Biochemist: A leucine on a surface helix, flanked by a valine and a lysine, marks this site on a bacterial membrane dipeptidase. The binder is an 85-residue helical minibinder.

Target sequence: MNSDKHSQLINEIHNESITIDAHFDLLYDVAAQRKLGRKQVIETDHLPNFIKGGWNVIVSSIFLDDADLPEKALRGALNQISCLYREIEESSDKIMLCKTAVDISLAKKSGKIGIMLSFEGVEPLGTDISLLCVFYELGVRMIGLTWSRRNLAGDGCSFNFSEHQMTGGLSEFGLSVIKEAEKLGMIIDVTHINDEGFMDIISHSHQPVIASHSNARVVAKTPRNLTDEQLRKIAASGGVAGINAVSIIASETEKGATTEKLVDHIEHMVSVVGVNHVGLGLDLCDLFNKYSSSDGTDPLSNKTFDILADHGALDELTYALLHRGFGKEDVVKIYGGNMLRVYETVLG

Starting binder: SDEEEEEEYYIRRMKKKIDYVIRRLARAAEEGIISREEAEEFFRLFLRHLFRRYKKYISYEDLRELIRDGREEFQEVMDKLEKLQ

Backbone model:
């Protein structure tokens, strides 16, 4: 086998691609570490991996522990955003905030890692939709209505069909959030919402929607993954579904949770909706256990692992895709071209 | 009317996005990160995406005016940068 040919092609792909991870709880870790007195956390602990993996943009989701809900949700979200602003100040030659698709292009041109903010659950709004425009001004550009729990907007899905499933659709508040987000020019993320809420989002949205970090339910049976019909509805909107690299989202068994399984998901999604609607949302979380609170708000800490060791290991997925017969053009689309298309459409 | 108020909202938002992107591209060009030709291409593509997004909210005449005014402002900003260099 000529591994030198693959290495050169991998380098070409990573250099040509604007590579985007649509979901990483970066600020959850940064806020925890800064509370311990650290500075330049992104530059020190994360950036070497982002550079090694050829990443250009990280969508940093704002996720809040159950223990902080509901009373600390607004303050917690503002703290994570404040931490990002300080990190950018401390590392301004290496990191920048992305508010538009042009910012993404500029991040790549300048050799900086672009950070885009998203909500993973709208608890920071409390009952007040008018706060959404404030978060927009602070840089939030993607919005997931729920994590895998109920909130004022709707019901999140569970991780296993054997668990209790909440079956409500979106509330009037949830529908109002969608309307306001689209007026502002925010991307709607259907990840974590239950099947009923998914249909309500699709029925009430008038722009591309994404699933930032969900796989194919046919390949791995979990409520967290998308049925073929759901994939088709995302694609019909012009949207993209991002591949999740967490063991239990990729595979029904620990042994099956491999890089090859990630390619199985990609192959299946491409077979259903074509290559233009598949992206990356790796959801890597192994690093967070070191600094996470022990207050019991990490429901998966001992039950999952990341299929890729860190962001620097993206070349393992690239190799697996090429070996499975994916061409350079397809990989460039999956790695960021498809998400960038949605960002250009919604954000400008 | 409510229709006129909603259109005015979208006009203000589109104008704000145009102003933001002009400043970002000008800064990048000033710092040597991109050439003027690259800034012009990024701006052209950006305006095309804005037109597609806002055409269902803003009248065709107002859209064309916003695009024209944005292009003129962009050229003025970029011309000033070359003069200072």

How do they meet?

Structural biologist: The structures and binding outcomes here are all computed, not measured. The binder's first two helices and their connecting loop cover that leucine, the target's Leu106, along with Val102 and Lys109. They also reach the target's Lys183 and Leu184 and the end of its chain.

Biochemist: The first trial puts leucine in place of Arg24, on the binder's first helix. What happens?

Structural biologist: Predicted binding is improved. Arginine forms a salt bridge with the target's Asp103, whereas leucine rests against Val102, Asp103 and Leu106. Covering that largely nonpolar patch seems worth more than the charge pair. This design becomes the parent, on which further mutations are made.

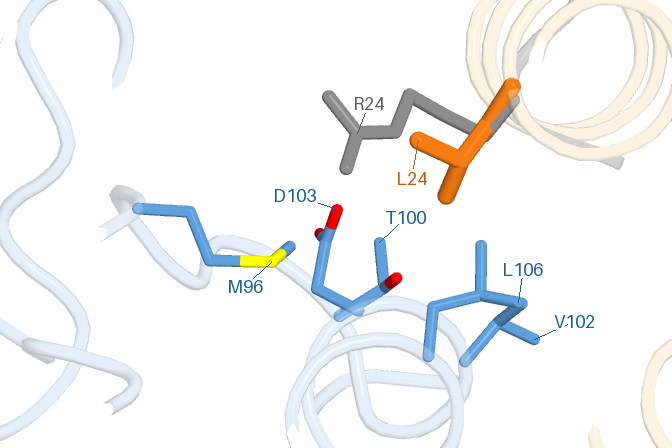
Leucine (orange) in place of the binder's Arg24 (gray), with target residues including Val102, Asp103 and Leu106 in blue. Here and below, any dashes link polar atoms that lie close in one sampled model; some don't hold up in repeat predictions, and the text doesn't count them.

Biochemist: And lysine in place of Arg53, on the binder's second helix?

Structural biologist: Predicted binding is greatly reduced. Arginine hydrogen-bonds to the target backbone at Glu182 and Val346. Lysine keeps only the Val346 bond, although the binder's Lys17 gains one to the target's Tyr136. Arginine's broad guanidinium group probably bridges segments that a single amine cannot.

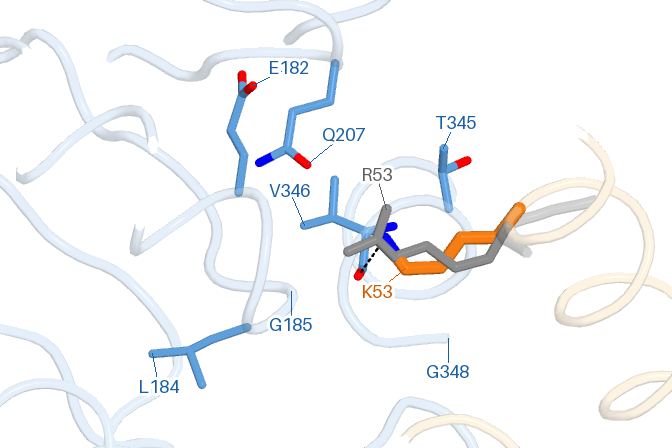
Lysine in place of Arg53, with the target's Glu182, Gln207 and Val346.

Biochemist: What about tryptophan in place of Val21 and threonine in place of Ala28, both on the first helix?

Structural biologist: They sharply reduce predicted binding, leaving no reliable bound arrangement. In the parent, these small residues touch the target's Val102 and Leu106, respectively. Larger ones may not fit, but either mutation could be responsible.

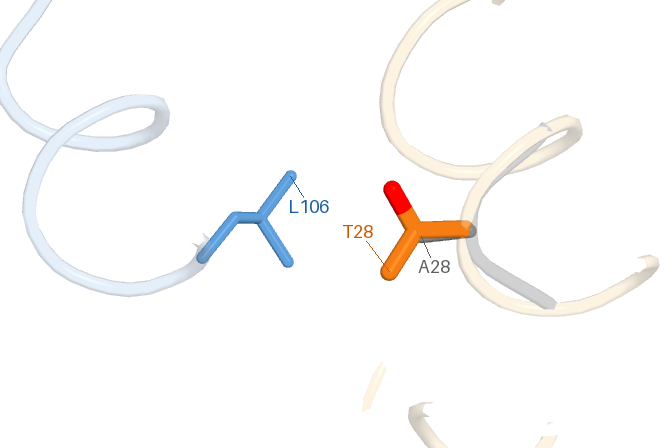
Threonine in place of Ala28, laid onto the parent's pose beside the target's Leu106.

Biochemist: Phenylalanine in place of the binder's Leu25?

Structural biologist: Predicted binding is again greatly reduced. Leucine on the first helix lies against the target's Val102 and Leu106, and with phenylalanine the binder cannot be placed with confidence. Both are hydrophobic, so the ring's size or shape is the likely difficulty.

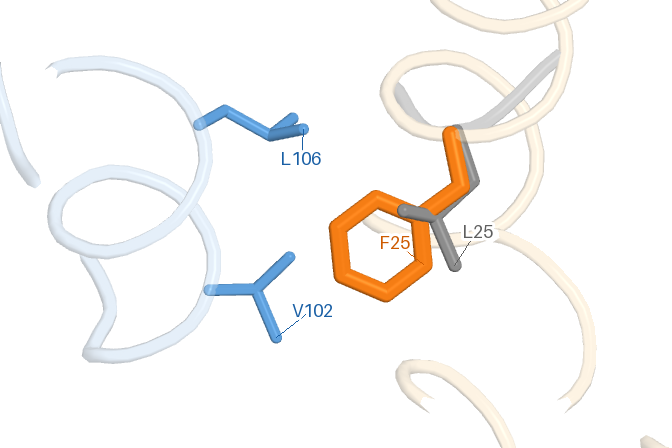
Phenylalanine in place of Leu25, overlaid on the parent's pose with the target's Val102 and Leu106.

Biochemist: How does the binder fare with arginine in place of Tyr20 and leucine in place of Phe46?

Structural biologist: Its predicted binding is much reduced, and its position becomes uncertain. Tyr20 lies across the target's Lys99, Thr100 and Asp103, hydrogen-bonding to the last, while Phe46 meets the target's Val102 and Gly348. Losing either ring could undo that packing.

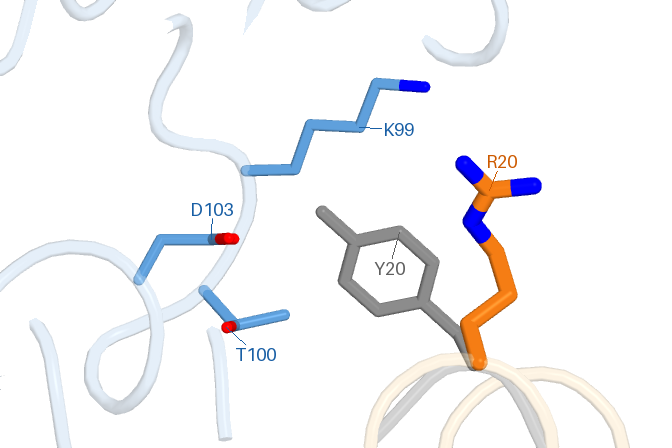
Arginine in place of Tyr20, set on the parent's pose near the target's Lys99, Thr100 and Asp103.

Biochemist: Suppose the first helix has phenylalanine in place of Arg13 and lysine in place of Leu25.

Structural biologist: Predicted binding is strongly reduced, with no convincing complex. In the parent, Arg13 hydrogen-bonds to the target's Tyr136 and the backbone of Leu184, which phenylalanine cannot do. Lysine would also bring charge to the target's nonpolar Val102 and Leu106. This trial cannot separate those costs.

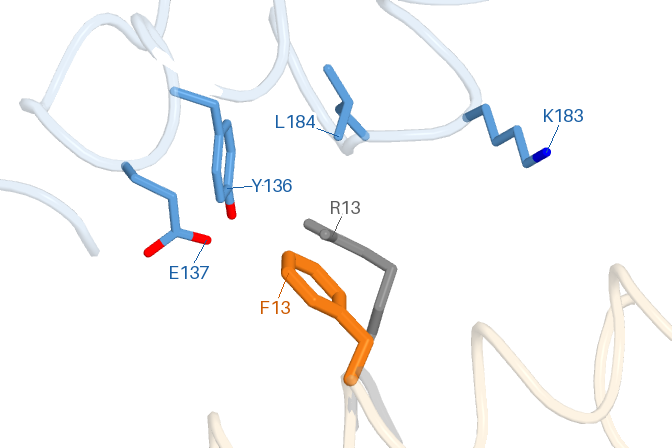
Phenylalanine in place of Arg13, laid onto the parent's pose with the target's Tyr136 and Leu184.

Biochemist: On the same helix, isoleucine in place of both Tyr10 and Leu24?

Structural biologist: That reduces predicted binding. Position 10 loses its contact with the target's Lys183, and position 24 keeps Val102 and Leu106 but loses Asp103. The binder's Arg13 also gives up its backbone bond to the target's Leu184. New salt bridges, from the binder's Glu6 and Arg13 to the target's Lys183 and Glu137, apparently do not compensate.

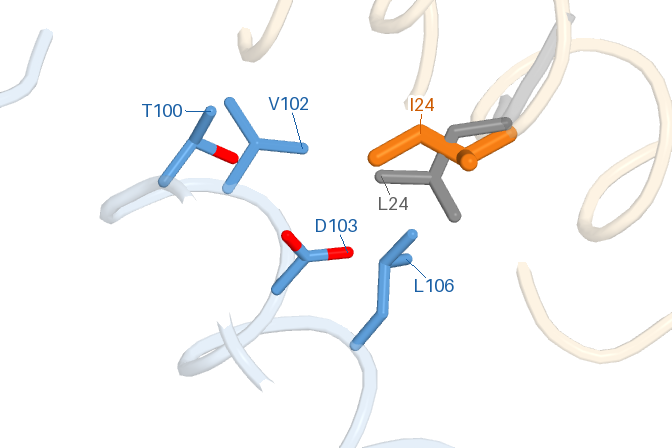
Isoleucine in place of Leu24, with the target's Val102, Asp103 and Leu106.

Biochemist: What comes of lysine in place of Leu45 and isoleucine in place of Leu81, on the binder's second and third helices?

Structural biologist: Predicted binding is improved, and both mutations enter the parent. Neither leucine touches the target consistently, nor does the new isoleucine, but Lys45 forms a salt bridge with the target's Glu344. That is a plausible source of the gain, though neither mutation is tested alone.

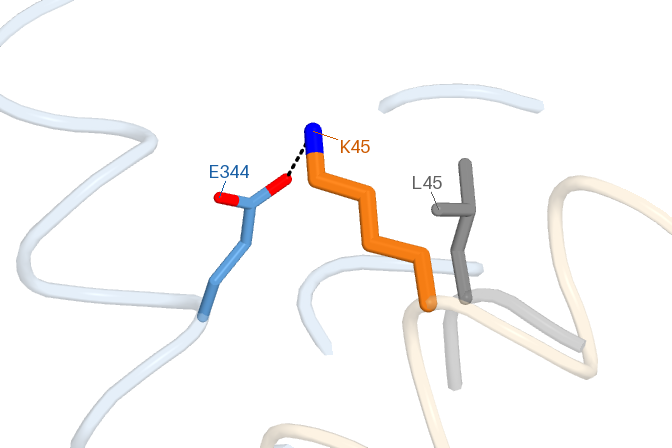
Lysine in place of Leu45, with the target's Glu344.

Biochemist: Now the binder takes arginine in place of Lys16 and valine in place of Arg53.

Structural biologist: Predicted binding is greatly reduced. Position 16 loses its salt bridge to the target's Glu137. Arg53, which in this parent bonds to the target's Gln207 and Glu182 backbone, gives way to a valine that only grazes Thr345. The binder's Ile34 also loses contact with the target's Lys109, so several losses may contribute.

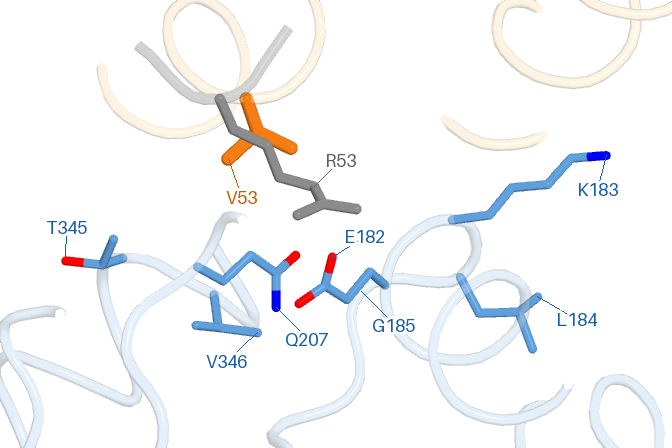
Valine in place of Arg53, with the target's Glu182, Gln207 and Thr345.

Biochemist: And glycine in place of the binder's Tyr10, with phenylalanine in place of Glu38?

Structural biologist: The pair leaves predicted binding far reduced and the docking unresolved. It removes the ring against the target's Lys183 and the acid paired with its Lys109. Glycine may also loosen the first helix.

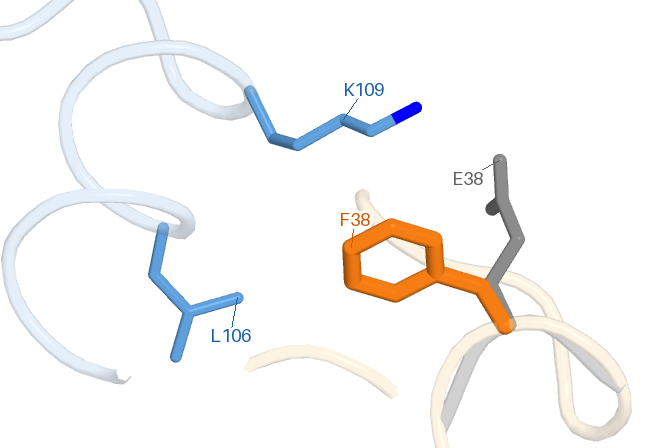
Phenylalanine in place of Glu38, overlaid on the parent's pose with the target's Leu106 and Lys109.

Biochemist: What about tyrosine in place of Phe46 and glutamate in place of Arg53, on the second helix?

Structural biologist: Predicted binding is heavily reduced. Tyrosine keeps the target's Gly348 but not Val102, and glutamate merely brushes Lys183, Leu184 and Gly185. The binder shifts, taking its Tyr9 and Tyr10 off the target's Lys183 and breaking its Lys17 bond to the target's Leu347 backbone. I suspect the glutamate, which cannot donate arginine's hydrogen bonds.

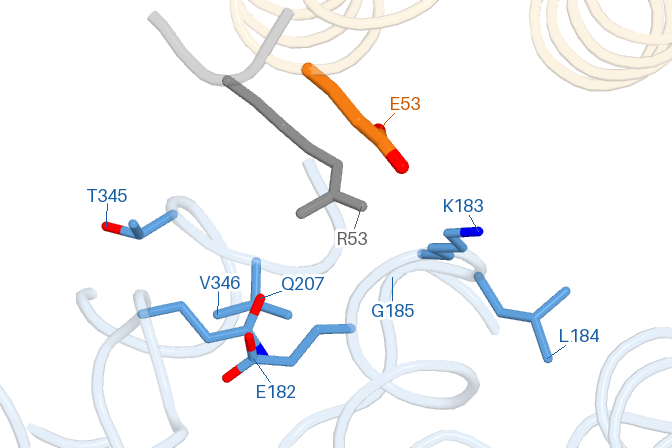
Glutamate in place of Arg53, with the target's Glu182, Lys183, Leu184 and Gly185.

Biochemist: Glutamine in place of the binder's Arg13, and threonine in place of Ile34 in its loop?

Structural biologist: Here too predicted binding is greatly reduced, and no trustworthy placement emerges. Ile34 sits against the target's Leu106 and Lys109, which a smaller, polar threonine may cover poorly. Glutamine might also miss arginine's bonds to the target's Tyr136 and Leu184.

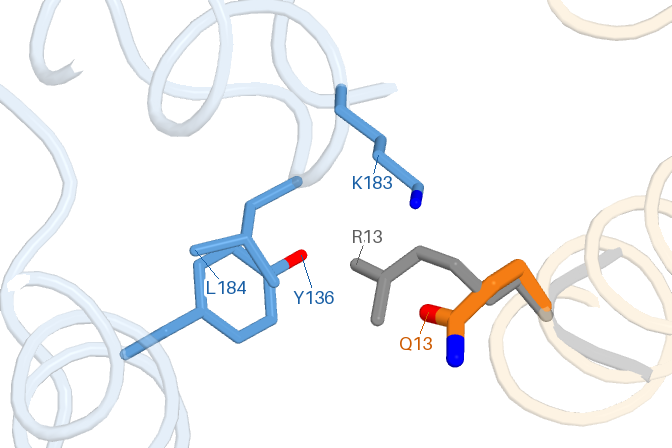
Glutamine in place of Arg13, set on the parent's pose with the target's Tyr136, Lys183 and Leu184.

Biochemist: What does leucine in place of Arg13 do?

Structural biologist: Predicted binding is essentially unchanged, so the parent stays. Leucine keeps the packing against the target's Leu184 without arginine's hydrogen bonds. The binder's Lys17 switches from the target's Leu347 backbone to that of Leu184, perhaps compensating. Elsewhere, the binder's His49 gains the target's Gly348, while its Val21 and Lys45 lose the target's Val102 and Glu344.

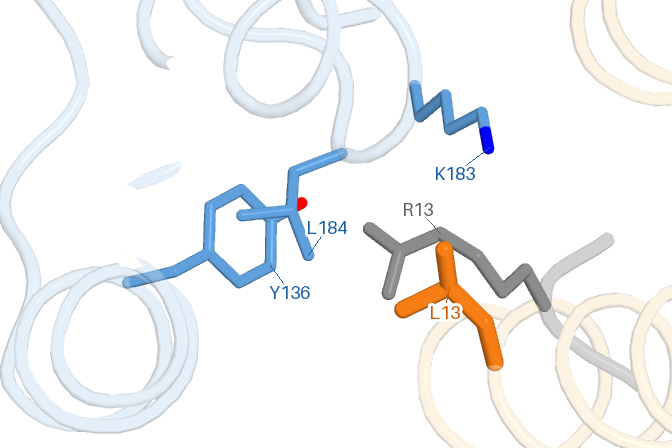
Leucine in place of Arg13, with the target's Tyr136, Lys183 and Leu184.

Biochemist: And phenylalanine in place of Arg13, by itself?

Structural biologist: Predicted binding is reduced. The ring lies against the target's Tyr136 and Leu184, but arginine's hydrogen bonds disappear and no replacement forms, which may explain the difference from leucine.

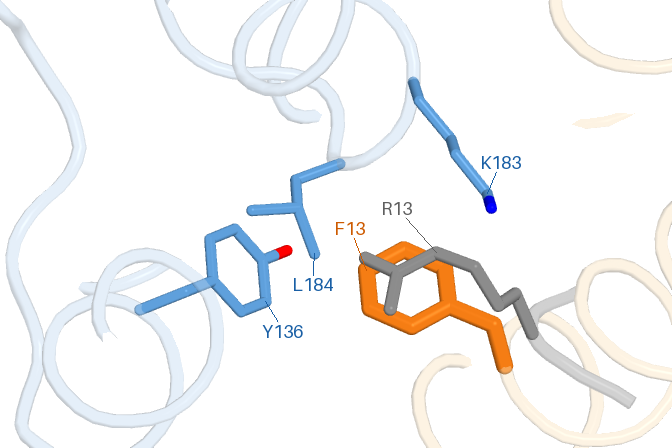
Phenylalanine in place of Arg13, with the target's Tyr136, Lys183 and Leu184.

Biochemist: What if the binder combines leucine in place of Arg13 with tyrosine in place of Phe46?

Structural biologist: Predicted binding is improved, and both are kept. Leu13 rests on the target's Leu184, and Lys17 again switches to that backbone. Tyr46 touches the target's Gly348. The target's Val102 loses binder positions 21 and 46 but gains Phe42, and the binder's His49 shifts its packing from the target's Glu344 to Leu347. This time the Lys45 salt bridge survives. Since leucine alone is neutral, tyrosine appears to help in this setting, though its own contacts do not explain why.

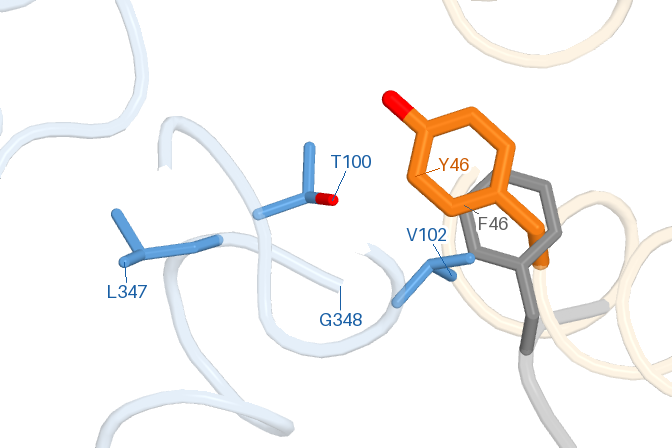
Tyrosine in place of Phe46, with the target's Val102, Leu347 and Gly348.

Biochemist: Which design comes out best overall?

Structural biologist: That one, with predicted binding greatly improved over the start and a confidently modelled interface. It carries Leu13, Leu24, Lys45, Tyr46 and Ile81.

Final binder: SDEEEEEEYYIRLMKKKIDYVIRLLARAAEEGIISREEAEEFFRKYLRHLFRRYKKYISYEDLRELIRDGREEFQEVMDKIEKLQ

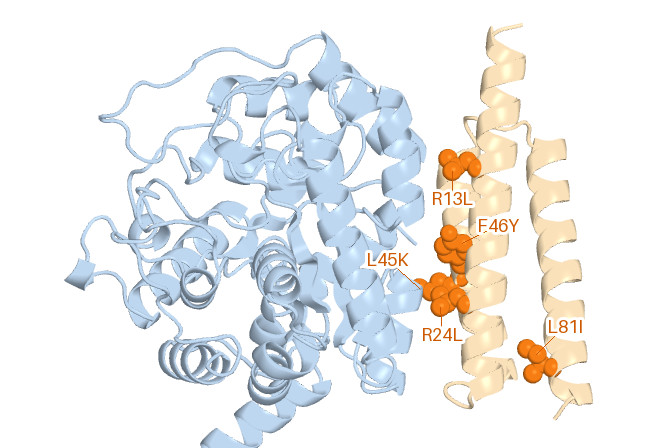
The whole final complex, with the target pale blue, the binder pale orange and the side chains that differ from the start as orange spheres.

Biochemist: So what does this target want from a binder?

Structural biologist: The predictions favor nonpolar cover over the target's Val102 and Leu106, supplied by the binder's Leu24, Ala28, Ile34 and Phe42. Around it they favor complementary charges, with the binder's Lys16, Glu38 and Lys45 facing the target's Glu137, Lys109 and Glu344. They also favor keeping aromatic rings at binder positions 10, 20 and 46, and pairing Tyr46 with Leu13.

Arginine looks especially valuable at binder position 53, where even lysine greatly reduces predicted binding. The single mutations also argue against phenylalanine at 13 or 25. Less certainly, because the evidence comes from pairs, the predictions discourage enlarging positions 21 and 28, putting charge at 25, or making 34 polar.